# Side-chain substitutions in a minibinder for a DUF4890 protein

The target is a DUF4890 domain-containing protein, and the sequence used here may represent one domain of it. Its binding site is mostly helical and rich in lysine and arginine, with nonpolar patches among the positive charges.

Target sequence: MKKLMLIAIAFLTLNALAQDKHNRKDEFKNLSAEEVATLQTKNLTLQLDLTESQQTAVKSLVLKEAKYREQKKAEREEKKKNDDFKKPTKEERYAMANDRLDRQIEMKKQMKAILNAAQYEKWEAIVSEKRKGMFKKRKAKRSERRN

The binder has 71 residues, many of them acidic, and forms four helices.

Starting sequence: SVEEILEEIFIEEFEEELEFLYSDEEIEEIYEELDEVAAIDGDDPGIDELLKTPLGFDFSQFFYENMFFYL

This is the structural model for those sequences.
Amino acid sequence: MKKLMLIAIAFLTLNALAQDKHNRKDEFKNLSAEEVATLQTKNLTLQLDLTESQQTAVKSLVLKEAKYREQKKAEREEKKKNDDFKKPTKEERYAMANDRLDRQIEMKKQMKAILNAAQYEKWEAIVSEKRKGMFKKRKAKRSERRN
Amino acid sequence: SVEEILEEIFIEEFEEELEFLYSDEEIEEIYEELDEVAAIDGDDPGIDELLKTPLGFDFSQFFYENMFFYL
């Protein structure tokens, strides 16, 4: 009885450690748009020293983008359920890219209007460093896969 | 770490984006082009160098669309 219980506890501890990273990943994937907007606005407040009025404006912007991402994910899940789903044509991909660039231009314009010049430069630096880190991580992951 | 988790999520979702947009054959061609860009600029290509290839363009668009989840 005690020996089997000790073995079960050790096994559960090992599974809990392996599961911890997977569970944390699911927690982040399942954050609502409101939760994302709340957390990221607080993060940006700490990094950029946002005023209260800037926090309100940034949260509104982040919430809008987070809701768009939720809607897009839901639409793609619905399309995947369709056995007749076809990948977009070249013309459809161009239209998607054009729309995405318009959204990026508008988002950049809104951040520039919310932030002062020093905050905006720091924001651009944060974004650039994150983009580079993600690109580097992608390259490392692909190298592991090819082996 | 939280950063490593977010990076893994990003990479998984970017791969799903490519699978949504392109055939497997097109994806192979796209990755071959990116390797050429990375060889020129190493591990830290600038945005200008990324935008010269279809994958770099798609990577940049996906990143900027979703970046508030990964900051």
């Amino acid at each position: 009885m005690k020996k089997l219980m000790l073995i079960a506890i050790a096994f559960l501890t090992l599974n809990a450690l392996a599961q911890d990273k997977h569970n944390r990943k699911d927690e982040f994937k399942n954050l609502s748009a409101e939760e994302v907007a709340t957390l990221q606005t607080k993060n940006l407040t700490l990094q950029l020293d946002l005023t209260e009025s800037q926090q309100t404006a940034v949260k509104s912007l982040v919430l809008k983008e987070a809701k768009y991402r939720e809607q897009k994910k839901a639409e793609r899940e619905e399309k995947k359920k369709n056995d007749d789903f076809k990948k977009p044509t070249k013309e459809e991909r161009y239209a998607m890219a054009n729309d995405r660039l318009d959204r990026q231009i508008e988002m950049k314009k809104q951040m520039k209007a919310i932030l002062n010049a020093a905050q905006y430069e720091k924001w651009e630096a944060i974004v650039s460093e994150k983009r580079k880190g993600m690109f580097k991580k992608r390259k490392a992951k692909r190298s592991e896969r090819r082996n | 770490s939280v950063e490593e988790i977010l990076e893994e999520i990003f990479i998984e979702e970017f791969e799903e984006e490519l699978e949504f947009l392109y055939s497997d054959e097109e994806i192979e061609e796209i990755y071959e082009e990116l390797d050429e860009v990375a060889a020129i600029d190493g591990d830290d290509p600038g945005i200008d160098e990324l935008l010269k290839t279809p994958l770099g363009f798609d990577f940049s668009q996906f990143f900027y669309e979703n970046m508030f989840f990964y900051l």

All structures and outcomes here are model predictions, so experiments might show different effects on binding. Each candidate is compared with the parent, meaning the best design so far. Substitutions always refer to the binder, and because they come in pairs, an outcome belongs to the pair.

## 1. Ile47Trp/Phe68Asn

Ile47Trp/Phe68Asn is strongly disfavored by the calculation. In the parent, Phe68 of binder helix 4 sits among target Val62, Glu65, Met107 and Trp123. Asparagine leaves this largely nonpolar pocket and only grazes target Gln104 and Val127. In helix 3, the new tryptophan rests on target Arg131 as isoleucine did, so the vacated pocket is the likelier cause.

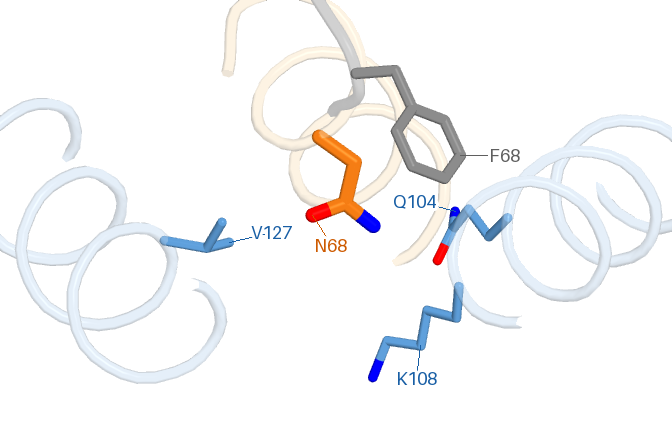
Phe68Asn near target Gln104, Lys108 and Val127, with the old binder laid onto the new pose (old side chain gray, new orange, target residues blue). These views use one predicted model apiece and draw its polar contacts as dashes; the description keeps to bonds found in a majority of the models.

## 2. Tyr31Trp/Asp35Trp

The calculation heavily disfavors Tyr31Trp/Asp35Trp, both in helix 2. Binder Trp31 retains tyrosine's packing against target Arg138 and Arg142. Binder Trp35, however, trades aspartate's salt bridges with target Arg142 and Arg146 for contact with Lys139, and the pose shifts. Removing a negative charge beside these arginines probably contributes.

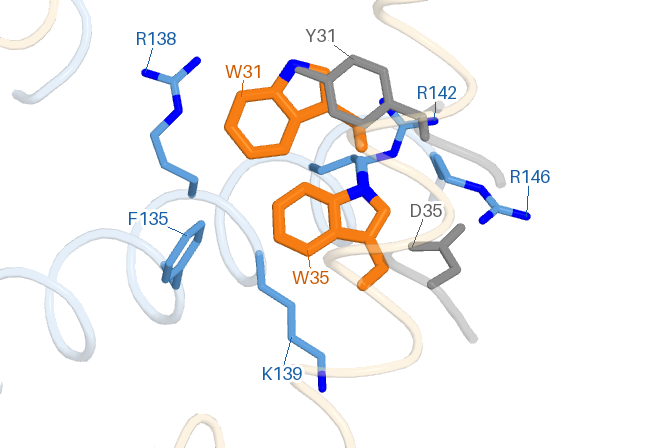
Tyr31Trp/Asp35Trp with target Phe135, Arg138, Lys139, Arg142 and Arg146.

## 3. Leu34Tyr/Phe68Leu

Leu34Tyr/Phe68Leu is disfavored by a wide margin. In helix 2, tyrosine stays on target Phe135 but exchanges Arg138 for Lys139. Binder Leu68 still reaches target Met107 and Trp123, yet moves from Val62 and Glu65 toward Gln104 and Val127 as the binder repositions. Being nonpolar may not suffice in this pocket without the size and shape of a ring.

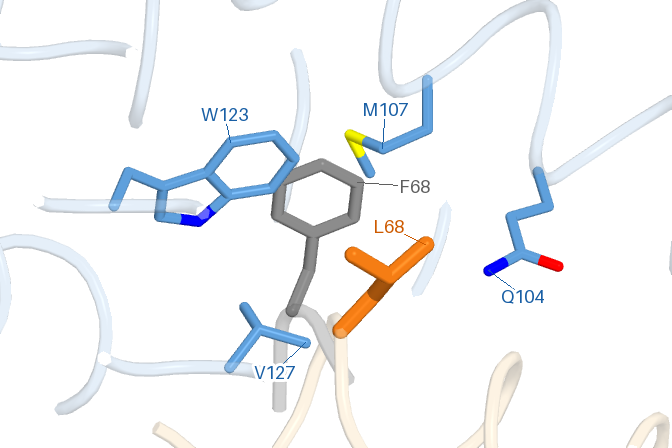
Phe68Leu among target Gln104, Met107, Trp123 and Val127, with the old binder superimposed on the new pose.

## 4. Leu34Tyr/Phe69Ile

Leu34Tyr/Phe69Ile is also strongly disfavored. Binder Tyr34 keeps leucine's contact with target Phe135 but not Arg138. In helix 4, isoleucine remains against target Arg69 and gains a backbone hydrogen bond with Gln40, while losing phenylalanine's contact with Val36. The pose moves again. Leu34Tyr is shared with the previous candidate, so it could contribute to both results.

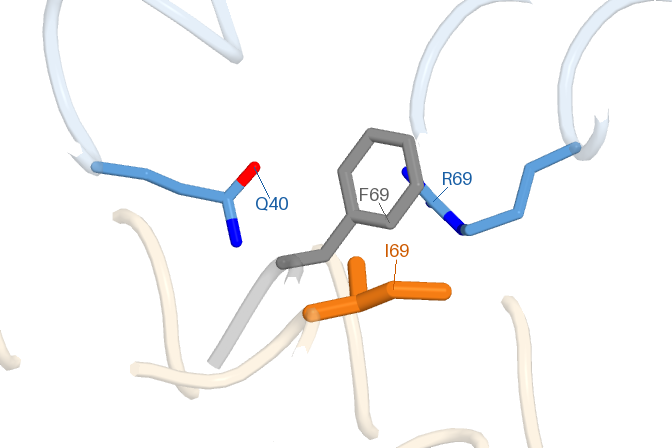
Phe69Ile beside target Gln40 and Arg69, with the old binder laid onto the new pose.

## 5. Asp35Trp/Pro45Val

With Asp35Trp/Pro45Val, the candidate is heavily disfavored. Tryptophan lies against target Lys139, Arg142 and Ser143 but cannot replace the salt bridges to Arg142 and Arg146. In a binder loop, valine loses proline's contact with target Phe135, and the binder settles differently. Both candidates carrying Asp35Trp fare poorly, suggesting that charge serves this position better than bulk.

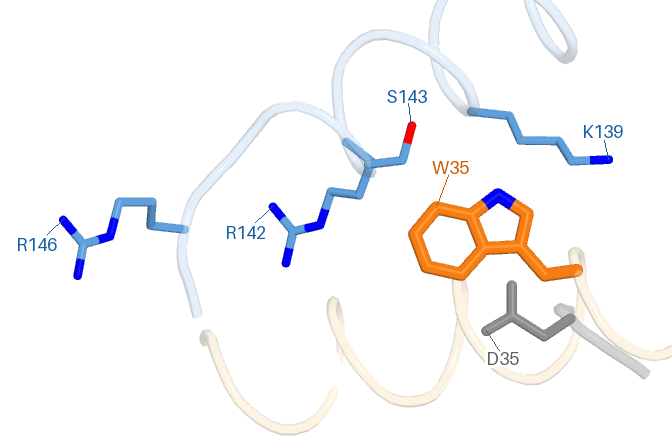
Asp35Trp with target Lys139, Arg142, Ser143 and Arg146.

## 6. Glu17Trp/Tyr31Asp

Glu17Trp/Tyr31Asp is favored by the calculation and becomes the parent. Where tyrosine only packed against target Arg138 and Arg142, aspartate forms salt bridges with them. Helix 1 makes the opposite exchange: glutamate's salt bridges with target Arg76 and Arg100 give way to tryptophan packing on the same residues. Arginine's flat, charged end can suit either a carboxylate or an aromatic ring, so either substitution could account for the gain.

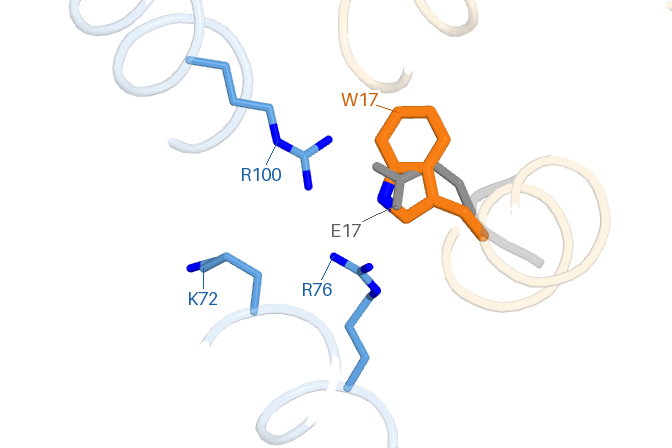
Glu17Trp beside target Lys72, Arg76 and Arg100.

## 7. Phe20Tyr/Phe68Asp

The calculation strongly disfavors Phe20Tyr/Phe68Asp. In helix 1, tyrosine holds on to target Phe85 but loses Arg76, Lys79 and Lys80. Binder Asp68 abandons the pocket around target Met107 and Trp123 and lies against Val36 and Arg69. Burying a charge is costly, which could explain that move, although the pair does not separate its effect from the tyrosine's.

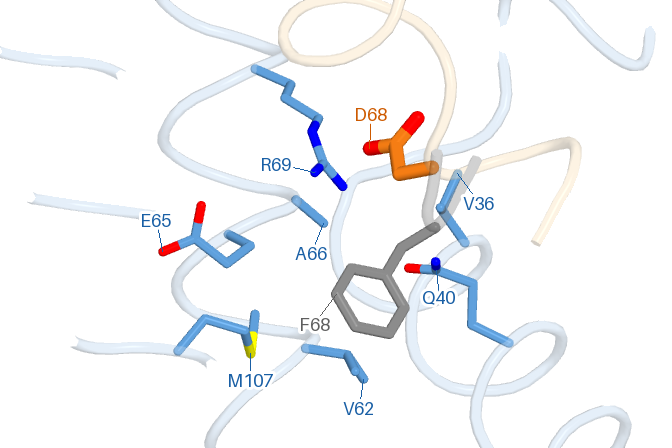
Phe68Asp with target Val36, Gln40, Val62, Glu65, Arg69 and Met107.

## 8. Trp17Val/Glu65Trp

Trp17Val/Glu65Trp is heavily disfavored, and no reliable binding arrangement emerges. In the parent, binder Trp17 lies on target Arg76 and Arg100, while Glu65 of binder helix 4 touches target Tyr68 and pairs with Arg100. Removing both a ring and a charge near that arginine may be responsible, but the new contacts cannot be assessed.

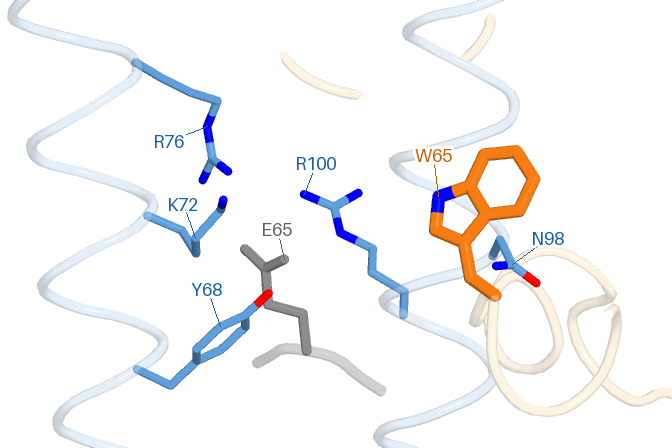
Glu65Trp laid onto the earlier design's pose, near target Tyr68, Lys72, Arg76 and Arg100.

## 9. Phe14Glu/Ser23Lys

Phe14Glu/Ser23Lys is disfavored by a large margin. Phe14 of binder helix 1 rests on target Arg138, whereas glutamate finds no lasting partner. Neither does the loop lysine, which replaces a serine that brushed target Lys87, and the pose shifts. An added acid does not automatically make a salt bridge, even on such a basic surface.

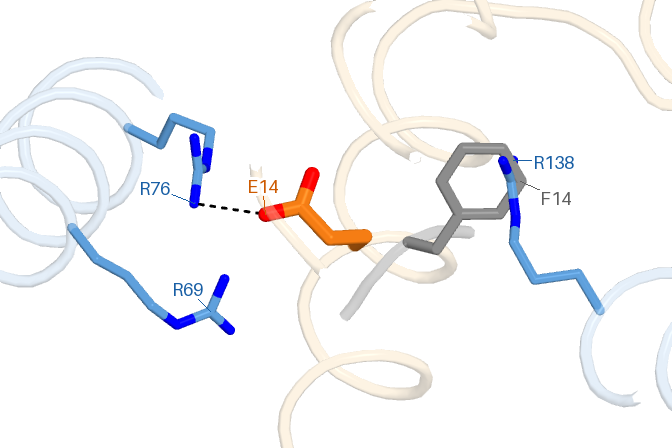
Phe14Glu with target Arg69, Arg76 and Arg138.

## 10. Ile11Thr/Tyr70Gly

The calculation strongly favors the parent over Ile11Thr/Tyr70Gly. In helix 1, threonine loses isoleucine's packing along target Lys137, Arg138 and Lys141, whose long side chains offer nonpolar surface. In helix 4, glycine gives up tyrosine's hydrogen bond to target Arg69 and scarcely reaches Lys130. The binder shifts, plausibly through lost contacts and glycine's tendency to loosen helices.

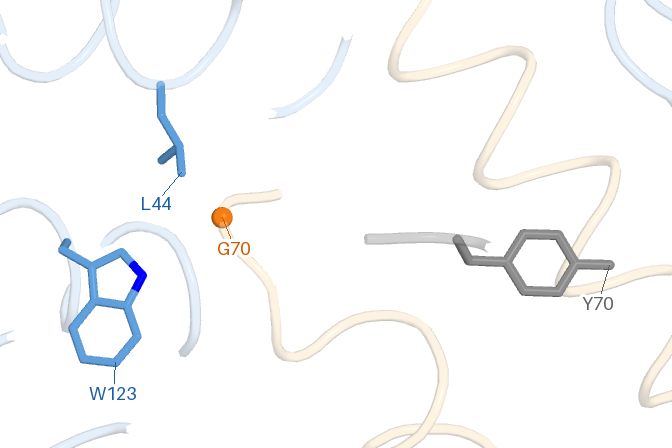
Tyr70Gly with target Leu44 and Trp123, the old binder overlaid on the new pose.

## 11. Leu51Ser/Asn66Thr

Leu51Ser/Asn66Thr comes out strongly disfavored. Leucine in helix 3 covers target Phe135, while serine makes only glancing contact with Arg131. In helix 4, threonine still touches target Arg69 but lacks asparagine's hydrogen bond to it. Either the nonpolar or the polar loss could matter.

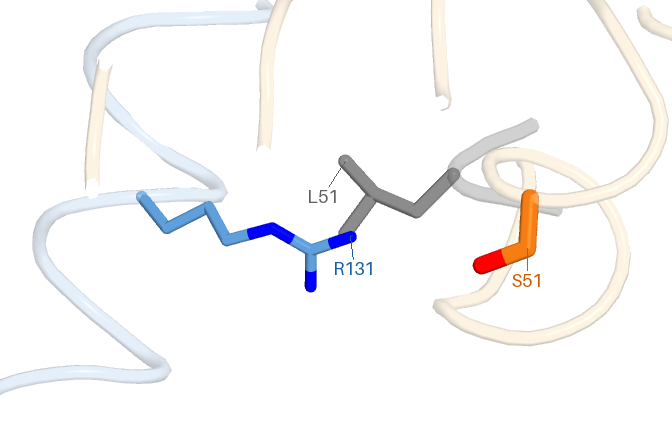
Leu51Ser near target Arg131, with the old binder laid onto the new pose.

## 12. Glu65Trp/Leu71Pro

The calculation heavily disfavors Glu65Trp/Leu71Pro and cannot place the binder with confidence. Tryptophan removes the charge that paired with target Arg100, and proline replaces the terminal leucine that lay against target Lys130. Both candidates containing Glu65Trp lack a dependable pose, which casts suspicion on it without isolating it.

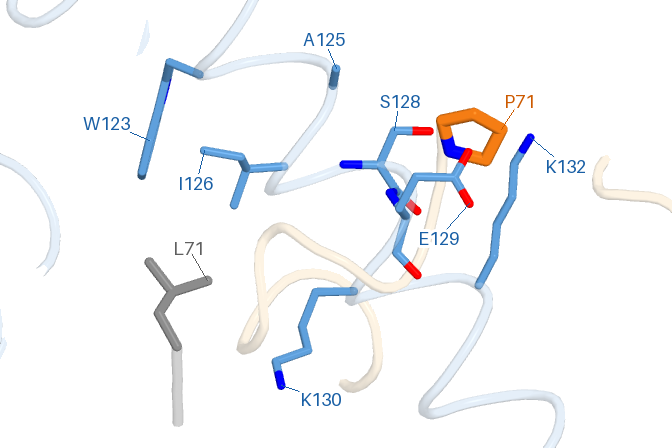
Leu71Pro laid onto the earlier design's pose, near target Trp123, Ile126 and Lys130.

## 13. Leu21His/Ile30Met

Leu21His/Ile30Met is favored, and both substitutions are carried forward. At the end of helix 1, leucine touched target Arg93 and Met96. Histidine sits against target Pro88 and Arg93, with a backbone hydrogen bond to the latter, so a polar ring may suit this partly charged spot. Binder position 30 in helix 2 has no persistent target contact before or after, though an effect within the binder remains possible.

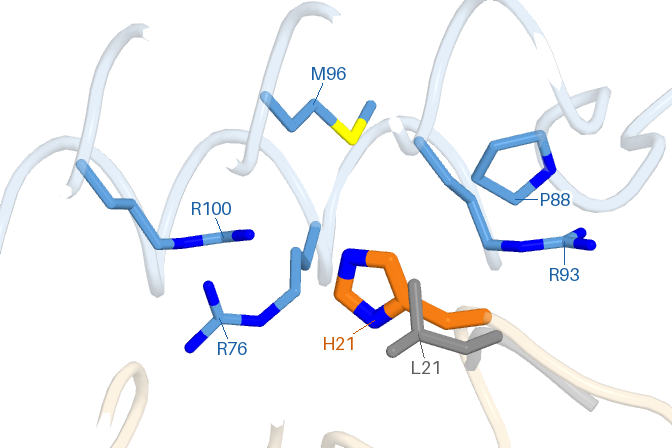
Leu21His among target Arg76, Pro88, Arg93, Met96 and Arg100.

## 14. Leu34Trp/Asn66Glu

Leu34Trp/Asn66Glu is disfavored, though less severely than the earlier rejected candidates. Tryptophan lies on target Phe135 as leucine did, and glutamate turns a hydrogen bond with target Arg69 into a salt bridge. These local contacts do not explain the result. Elsewhere, binder Phe68 and Leu71 lose contact with target Trp123, which may be the cost.

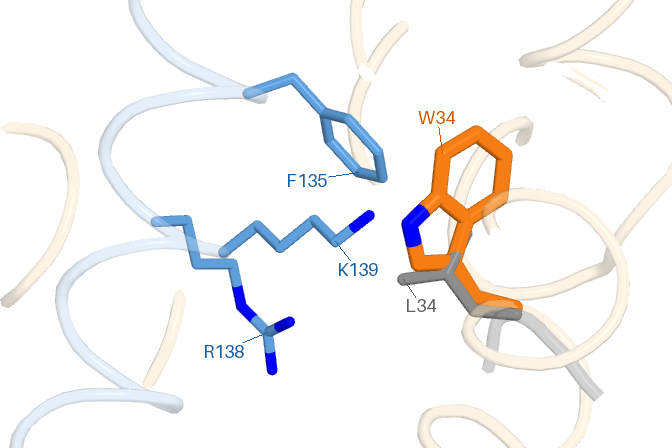
Leu34Trp beside target Phe135, Arg138 and Lys139.

## 15. Leu34Ile/Tyr64Gln

The calculation is essentially indifferent to Leu34Ile/Tyr64Gln, so the parent stays. Isoleucine only skims target Phe135. In helix 4, glutamine keeps tyrosine's contact with target Gln104 but not Val127 or Arg131. That packing may be dispensable, or offset by gains such as a hydrogen bond from binder Gln61 to target Arg100.

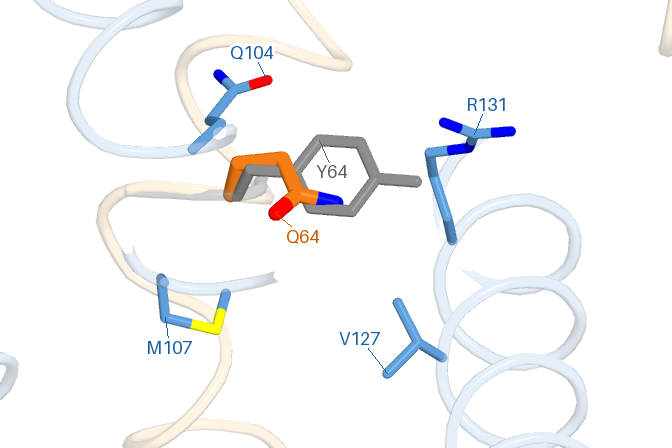
Tyr64Gln with target Gln104, Met107, Val127 and Arg131.

## 16. Glu7Asp/Gln61Asn

Glu7Asp/Gln61Asn is about neutral and is not retained. In helix 1, aspartate preserves the contacts with target Met134 and Lys137 and adds a salt bridge to Lys130. In helix 4, asparagine stays on target Arg100, leaves Ala97 and hydrogen-bonds to Gln104. Both side chains shorten while keeping their chemistry, which may explain why the outcome hardly changes.

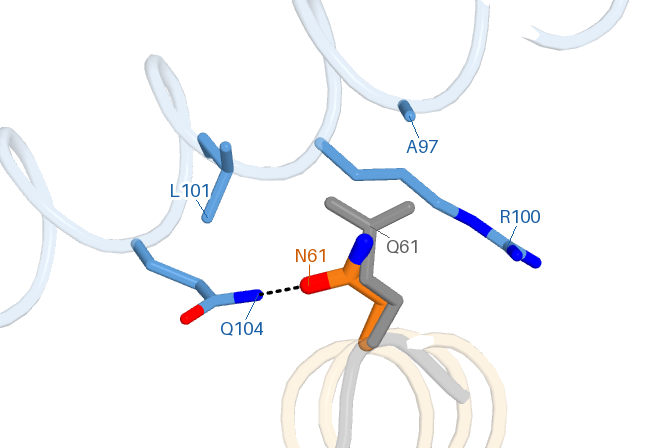
Gln61Asn near target Ala97, Arg100, Leu101 and Gln104.

## 17. Phe20Tyr/Asp41Val

The calculation favors Phe20Tyr/Asp41Val, and the pair is kept. Tyrosine maintains the ring's packing on target Arg76, Lys80, Phe85 and Pro88, losing Lys79. Binder position 41 in helix 2 makes no stable target contact in either form, but nearby binder Asp43 gains a salt bridge to target Lys139, so the benefit may be indirect. Phe20Tyr is evidently tolerated here, which points to Phe68Asp as the likelier problem in candidate 7.

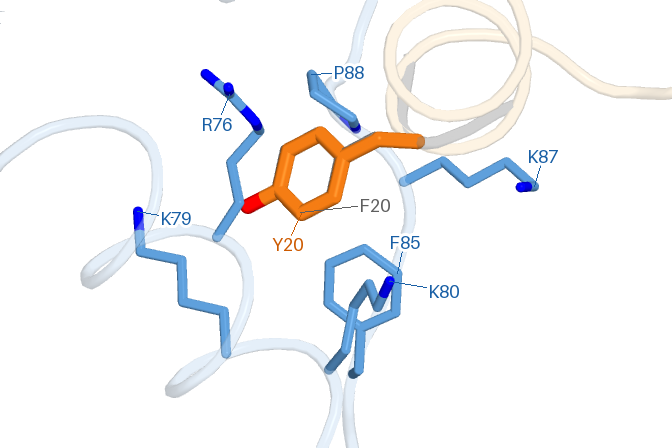
Phe20Tyr among target Arg76, Lys79, Lys80, Phe85 and Pro88.

## What the target wants from a binder

Candidate 17 is the overall best, carrying Glu17Trp/Phe20Tyr/Leu21His/Ile30Met/Tyr31Asp/Asp41Val. It is strongly favored over the start, and its interface is predicted with confidence.

Final sequence: SVEEILEEIFIEEFEEWLEYHYSDEEIEEMDEELDEVAAIVGDDPGIDELLKTPLGFDFSQFFYENMFFYL

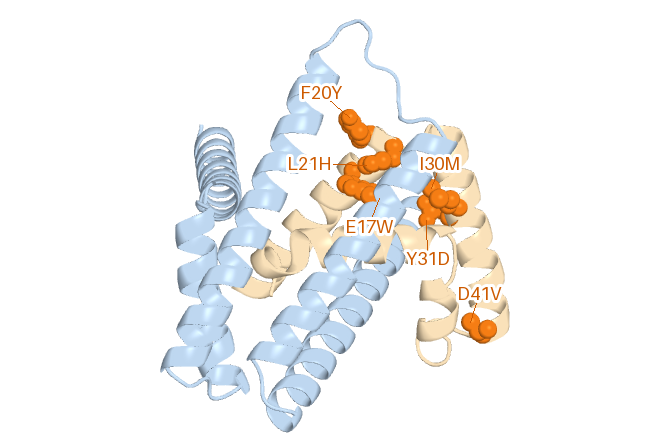
The whole final complex, with the target pale blue, the binder pale orange and side chains that differ from the start as orange spheres.

The predictions favor a nonpolar anchor on helix 4. Binder Phe68 fills the pocket at target Val62, Met107 and Trp123, with binder Met67 and Phe69 packing nearby. Every candidate replacing Phe68, whether with asparagine, leucine or aspartate, is strongly disfavored. The favored designs also keep binder Leu34 and Leu51 on target Phe135, and binder Ile11 and Phe14 along target Arg138.

Around this packing, they favor acids placed within reach of basic partners: binder Asp31 and Asp35 at target Arg138, Arg142 and Arg146, and binder Glu65 at target Arg100. Rings at binder positions 17, 20 and 21 appear to suit the neighboring arginines, while binder Asn66 and Tyr70 supply hydrogen bonds to target Arg69.

With the caution that no substitution is tested alone, the predictions argue against tryptophan at binder positions 35 and 65, large aromatics at 34, and smaller or polar replacements at 11, 14, 51 and 70. They favor keeping the nonpolar patches covered and placing negative charge where it can pair.